The target is anthranilate synthase component II (glutamine amido-transferase) from Pseudomonadota.

Target sequence: MIYIIDHHDSFTQNVVHQFQNFDEVVCTNFNEINQNKLKKADIIVFSPGPGAPKDYPISSEIYKKFKGKKKIIGICLGFQQILHCENGKIVEQKKIYHGFQSKIKVTSKNSLFKKNSQFTVGRYHSLKLKEPFAAKNFEITMRCAISNTAMTIENNKEKIFGFQFHPESFLTENGNLLIKKILSA

Starting minibinder sequence: MQELYRSGDQIQSEAYREYDREGSADGFRRSSDRAIEALLRRFADRPEDQRIAREEFYPYMQRLERELRQ

Modelled complex:
């Protein structure tokens, strides 16, 4: 069972239904966490949403509690939430993406995805990971082909994966294949 | 081109809300068909946006509907 924590994102239903192709999904708002179902979940997903990781201390607490105990997936804000909890800095970027496509490239041989593979992805974000960034067992594995902005983070040892882009978007080519790969890891 | 990109995710989300409300993929399809028809009228003088709506977005929404019916 997959537990999705909703940060009041406009497109949460798109995230829910994408994951429902692969397993049973429970989705609740971050202020209405069902503790019993959260404990039973094999996988926790942190949704997109407005604001910044510091606005969601409840989600930081959940991340820290289950890191290394459950598979964790973060999308957009959720990617940033993971990185914030790992002492990364989340900063404004000059270009604001609101429904734009970018080419991204796999830049690491240690990724679940073949190095030098490219994907077209949908982006809805004004914040990004500030680099340099380092955390034990984490690697930035995909980057925007033009700006070199970090677009994915992977920790295959603890099964923690994050996407700055939106795999649930019409703008993301083959988003289901991306999700299937991390769910199978 | 950018108008469809923003509208597409909103249309998808609304179609899923109709599915959730009705408990039926017919609600998804009805919402999707209505929204695509409206896009084609809005894009009457924008042939690349019409092409994307007909050739990319409509098949995408049809695939999502099939996933709901499985």
């Amino acid at each position: 069972m997959i537990y999705i924590i909703d940060h009041h994102d406009s497109f949460t239903q798109n995230v829910v239904h994408q994951f429902q192709n692969f397993d049973e999904v429970v989705c609740t708002n971050f202020n209405e966490i069902n503790q019993n179902k959260l404990k039973k979940a094999d996988i926790i997903v942190f949704s997109p949403g407005p604001g910044a990781p510091k606005d969601y201390p409840i989600s930081s607490e959940i991340y820290k509690k289950f890191k290394g105990k459950k598979k964790i997936i973060g999308i957009c804000l959720g990617f940033q939430q993971i990185l914030h909890c790992e002492n990364g800095k989340i900063v404004e970027q000059k270009k604001i993406y609101h429904g734009f496509q970018s080419k991204i490239k796999v830049t690491s041989k240690n990724s679940l995805f073949k190095k030098n593979s490219q994907f077209t992805v949908g982006r809805y974000h004004s914040l990004k990971l500030k680099e340099p960034f380092a955390a034990k067992n984490f690697e930035i594995t995909m980057r925007c082909a033009i700006s070199n902005t970090a677009m994915t983070i992977e920790n295959n040892k603890e099964k923690i994966f994050g996407f700055q882009f939106h795999p649930e978007s019409f703008l993301t080519e083959n988003g289901n294949l991306l999700i299937k790969k991390i769910l199978s890891a | 081109m950018q108008e469809l990109y923003r509208s597409g995710d909103q249309i998808q989300s609304e179609a899923y809300r109709e599915y959730d409300r009705e408990g039926s993929a017919d609600g998804f399809r009805r919402s999707s068909d209505r929204a695509i028809e409206a896009l084609l009228r809005r894009f009457a003088d924008r042939p690349e946006d019409q092409r994307i709506a007909r050739e990319e977005f409509y098949p995408y929404m049809q695939r999502l509907e099939r996933e709901l019916r499985q």

All structures and binding effects described here were computed, and none has been tested experimentally.

## Step 1: S13Y and D20Q

Swapping S13Y and D20Q into the binder's first helix gave a large predicted loss. Binder S13 had hydrogen-bonded to the backbone of target S10, and binder D20 to target H17. The variant could not be placed reliably, leaving each swap's role unclear.

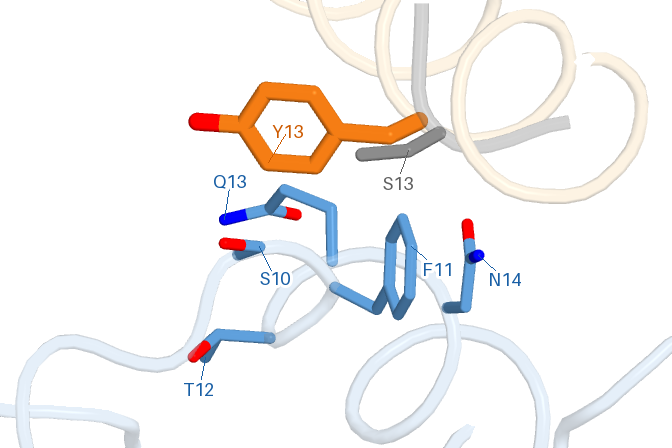
S13Y is shown beside target S10 through N14, with the old side chain gray, the new one orange and target residues blue. Each close-up shows one of several predicted models, with close polar atoms joined by dashes; the text counts only contacts that most of the models share.

## Step 2: Q2V and L68F

With Q2V and L68F, predicted affinity was much lower. Binder Q2 had rested against target F100, which the shorter valine no longer held. Position 68, in the third helix, only grazed target H17 with either side chain. Binder Q12 also lost its hydrogen bond to the target E168 backbone.

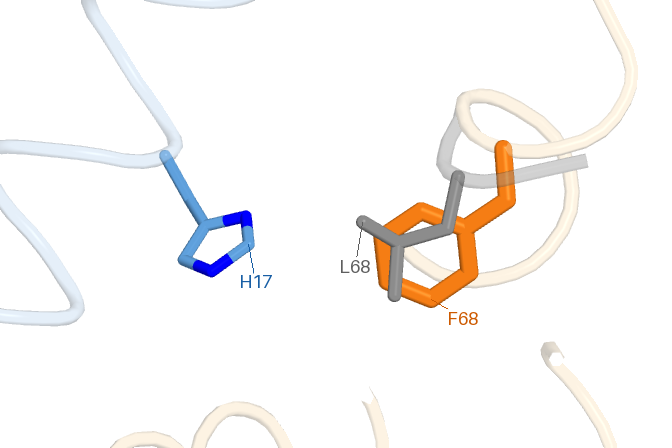
L68F is shown with target H17.

## Step 3: Y5W and E67K

Y5W and E67K were predicted to diminish binding. Tryptophan retained contact with target L171 and reached F170, but gave up the tyrosine's hydrogen bond to Q101. Lysine lost the glutamate's bonds to target N21 and N176, and binder Q12 again released target E168. These lost polar contacts may have outweighed the new packing.

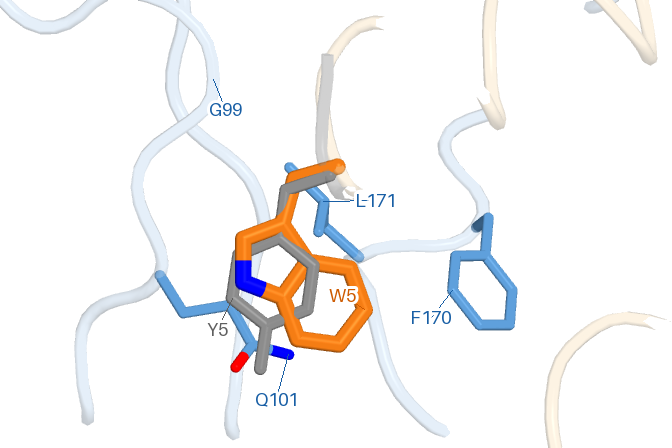
Y5W is shown with target G99, Q101, F170 and L171.

## Step 4: S7I and S13Y

The pair S7I and S13Y produced a predicted loss. Binder position 7 stayed off the interface. Tyrosine 13 lay against target F11 and Q13 but lacked the serine's hydrogen bond to the S10 backbone, suggesting that bulk was a poor substitute for that bond.

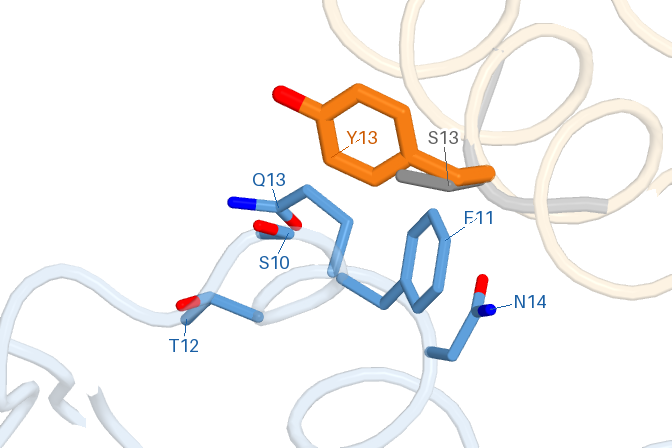
S13Y is shown with target S10 through N14.

## Step 5: Q10A and Y19I

Q10A and Y19I were predicted to destabilize the complex markedly. Alanine still met target F11, and binder S13 gained contact there, but isoleucine only brushed target H17, where the tyrosine ring had rested. Binder D20 and Q12 lost their hydrogen bonds to target H17 and E168, respectively. A looser hold on H17 probably contributed.

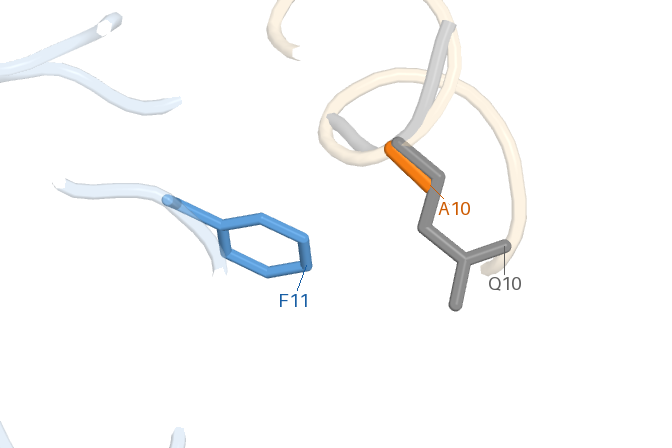
Q10A is shown with target F11.

## Step 6: S13Y and Y60L

Combining S13Y with Y60L lowered predicted affinity sharply. The swaps replaced the serine bonded to target S10 and an aromatic ring lying against target F170. No dependable binding geometry emerged, and the starting sequence remained the best design so far.

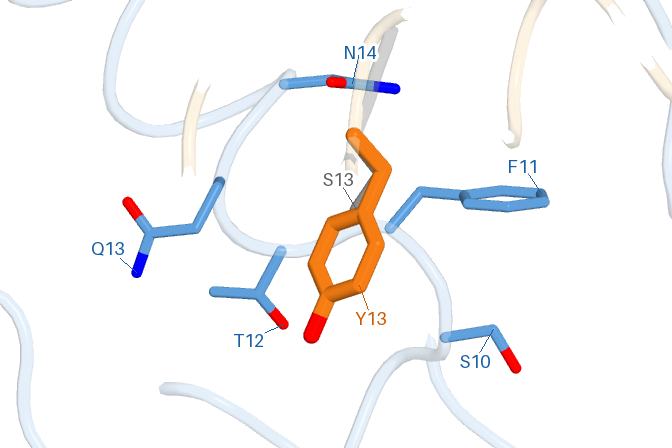
S13Y is shown alongside target S10 through N14.

## Step 7: G8M and Q62E

G8M and Q62E yielded a predicted gain and were carried forward. Glycine 8 had made no lasting contact, whereas methionine reached target F170, a suitable partner for its flexible, nonpolar side chain. Binder position 62 stayed off the interface, making methionine the likelier, though unproven, cause.

Binder R6 also gained contact with target Y124. The improvement came despite binder Q10 loosening from target F11, and binder Q12 and E67 losing their bonds to target E168 and N21.

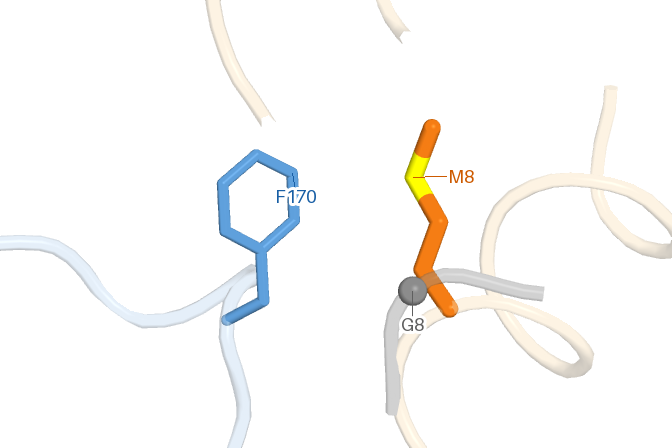
G8M is shown with target F170.

## Step 8: Y5F, M8Q and R17Q

Predicted affinity was lower with Y5F, M8Q and R17Q. Phenylalanine kept target L171 but lost G99 and the hydrogen bond that binder Y5's backbone had made to target Y124. Glutamine 8 still met target F170, though with a more polar side chain. Glutamine 17 settled against target Q13, which the arginine had only skimmed, apparently without compensating.

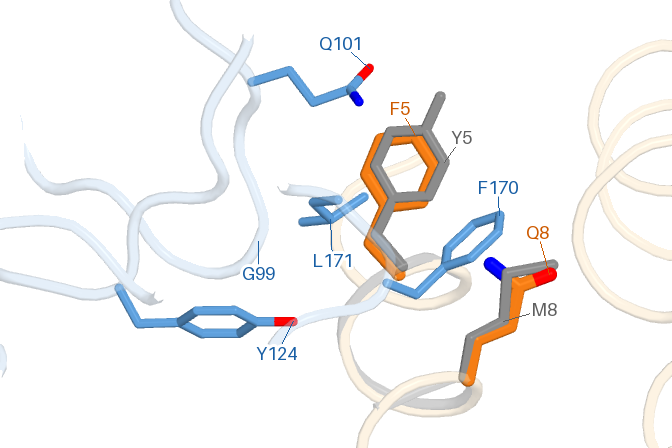
Y5F and M8Q are shown with target G99, Q101, Y124, F170 and L171.

## Step 9: Q12M and Y16Q

Q12M and Y16Q brought a large predicted loss. Binder Q12 had adjoined target N14, while the Y16 ring had spanned Q13, N14 and H17 on a target helix. Removing that broad cover may have mattered, but the modeled complex was too uncertain to show new contacts.

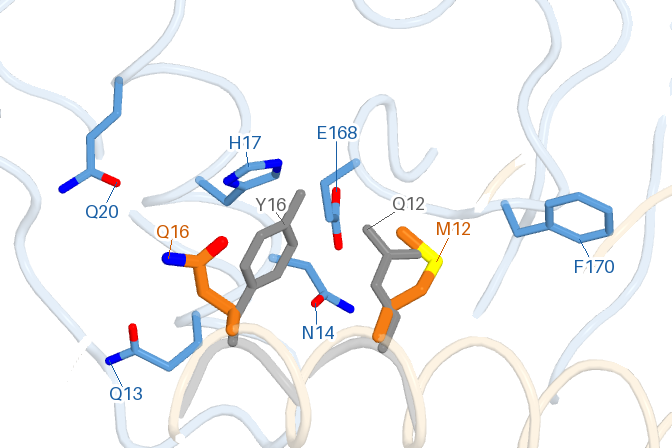
Y16Q and Q12M are shown with target Q13, N14, H17, Q20, E168 and F170.

## Step 10: Q2M and Y5L

Together, Q2M and Y5L were predicted to diminish binding greatly. In the best design so far, Q2 had lain along target H98, G99 and F100 and bonded to the H98 backbone; methionine kept only F100. Leucine 5 kept only target L171. Binder Q10 and S13 gained contact with target F11, but this apparently did not offset the retreat from the strand.

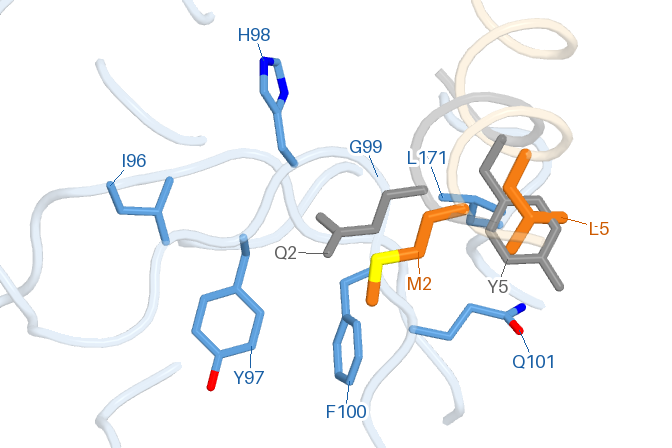
Y5L and Q2M are shown with target I96 through Q101 and L171.

## Step 11: Y5N and Y16A

A steep predicted loss followed Y5N and Y16A. Smaller side chains replaced the binder rings that had covered target G99 and L171 and the target helix around N14. Lost packing was a plausible cause, although no trustworthy pose was obtained.

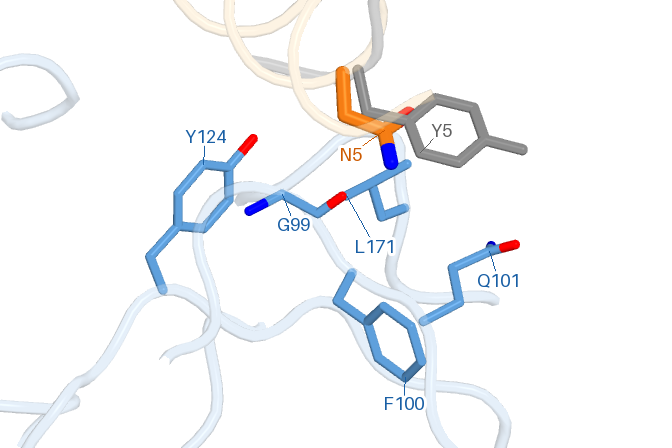
Y5N is shown with target G99, F100, Q101, Y124 and L171, with the variant overlaid on the earlier design's pose.

## Step 12: Q2V and Y19H

Q2V and Y19H were predicted to destabilize the complex. Valine, unable to form a side-chain hydrogen bond, only skimmed target H98 and G99 and lost F100. Histidine made marginal contact with target H17, where tyrosine had packed. Both replacements may have been too short.

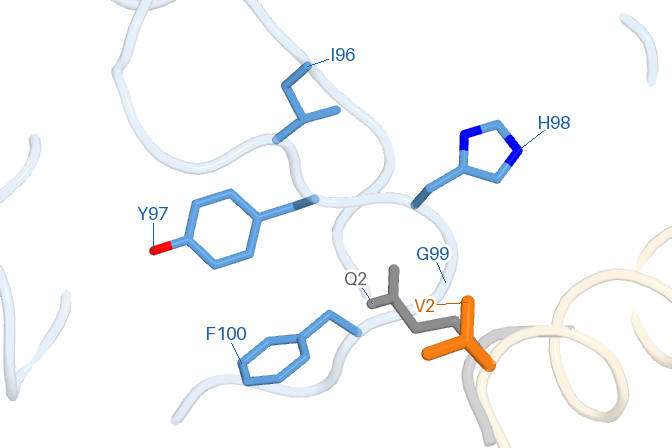
Q2V is shown with target I96 through F100.

## Step 13: Y60F and L68I

For Y60F and L68I, predicted affinity was lower. Phenylalanine preserved the tyrosine's contact with target F170, and isoleucine lost only a glancing touch on target H17. These small contact changes did not clearly explain the result.

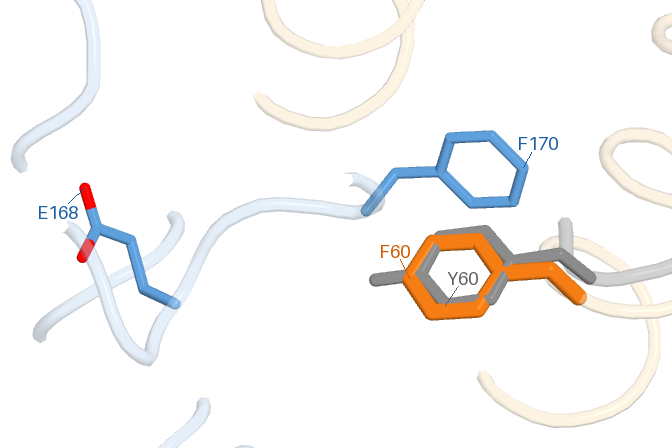
Y60F is shown with target E168 and F170.

## Step 14: Q12K and S32M

Q12K and S32M were predicted to boost binding, and both joined the best design so far. Lysine kept the glutamine's contact with target N14 and restored a hydrogen bond to the E168 backbone. Its long side chain and positive charge may have suited this spot beside an acidic residue. Position 32, in the binder's second helix, stayed clear of the target, though an indirect contribution remained possible.

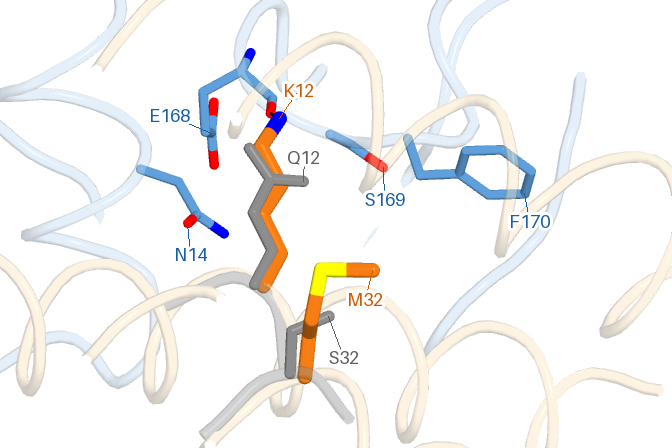
Q12K and S32M are shown with target N14, E168, S169 and F170.

## Step 15: R6T, S13N and E56R

R6T, S13N and E56R gave a predicted gain and were retained. Asparagine kept the serine's bond to the target S10 backbone, added bonds to the Q13 and N14 backbones, and nestled against F11. Its compact amide seemed well matched to this junction of loop and helix.

Threonine 6 added target H98 to the existing Y124 contact, and arginine 56 lay against target F170, which glutamate had only grazed. Meanwhile, binder Q2 released target H98, and binder Y5 lost its bond to target Y124. No single swap could be credited.

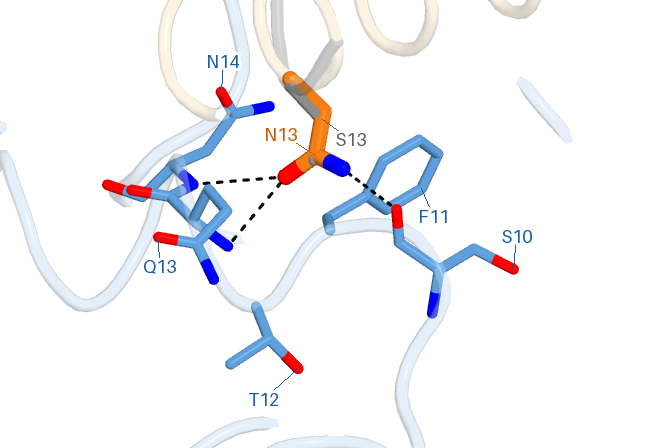
S13N is shown with target S10 through N14.

## Step 16: Y5L and N13Q

Y5L and N13Q resulted in a predicted loss. Leucine retained target L171 but lost G99 and Q101. Glutamine kept the bonds to the target Q13 and N14 backbones but not to S10, perhaps because its extra methylene displaced the amide.

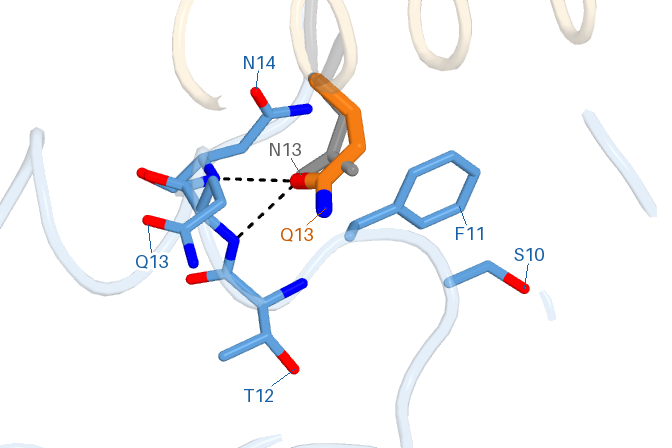
N13Q is shown with target S10 through N14.

## Step 17: D9Y, Q10W and Y16R

With D9Y, Q10W and Y16R, predicted affinity fell substantially. Binder D9 had hydrogen-bonded to target Y124, S169 and the F170 backbone, Q10 had skimmed target F11, and Y16 had covered the target helix. Bulky rings may have disrupted the aspartate's network, but the variant had no reliable pose to confirm this.

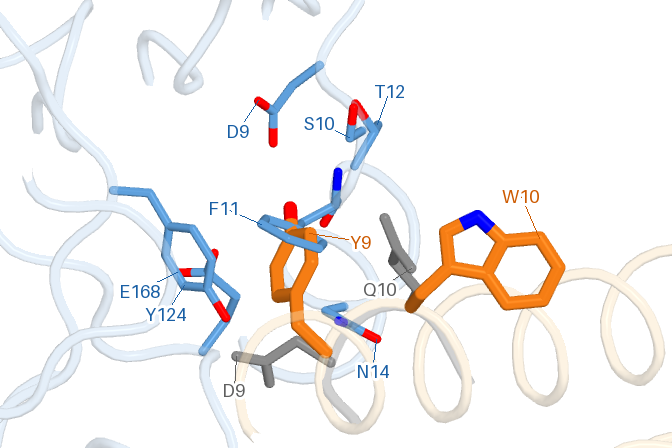
D9Y and Q10W are shown with target D9 through T12, N14, Y124 and E168, with the variant overlaid on the earlier design's pose.

## Final design and target preferences

The best design overall came from step 15 and carried R6T, G8M, Q12K, S13N, S32M, E56R and Q62E. Its predicted affinity was much higher than the starting design's, and its interface was modeled with confidence.

Final sequence: MQELYTSMDQIKNEAYREYDREGSADGFRRSMDRAIEALLRRFADRPEDQRIARERFYPYMERLERELRQ

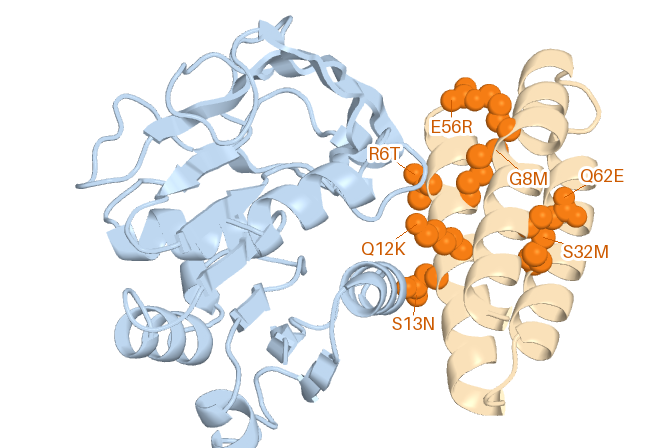
The final complex is shown with the target pale blue, the binder pale orange and side chains that differ from the start as orange spheres.

The predictions favored an interface carried mainly by the binder's first helix, with a polar center: D9 bonded to target Y124, S169 and F170, K12 reaching the target E168 backbone, and a short hydrogen-bonding residue at position 13, asparagine in the best design, engaging the target S10 backbone.

Around that center, they favored binder Q2, Y5 and T6 along the target strand from H98 to Q101, with the Y5 ring also covering target L171. Tyrosines at binder positions 16 and 19, together with D20, suited the target helix around H17. Target F170 was best served by nonpolar and long or aromatic side chains: binder M8, R56, F57 and Y60.

Designs fared worse in the predictions when they replaced Q2 or the tyrosines at 5, 16, 19 and 60, placed tyrosine or glutamine at 13, or put large rings at 9 and 10. Because every step combined swaps, these position-specific preferences remained inferences.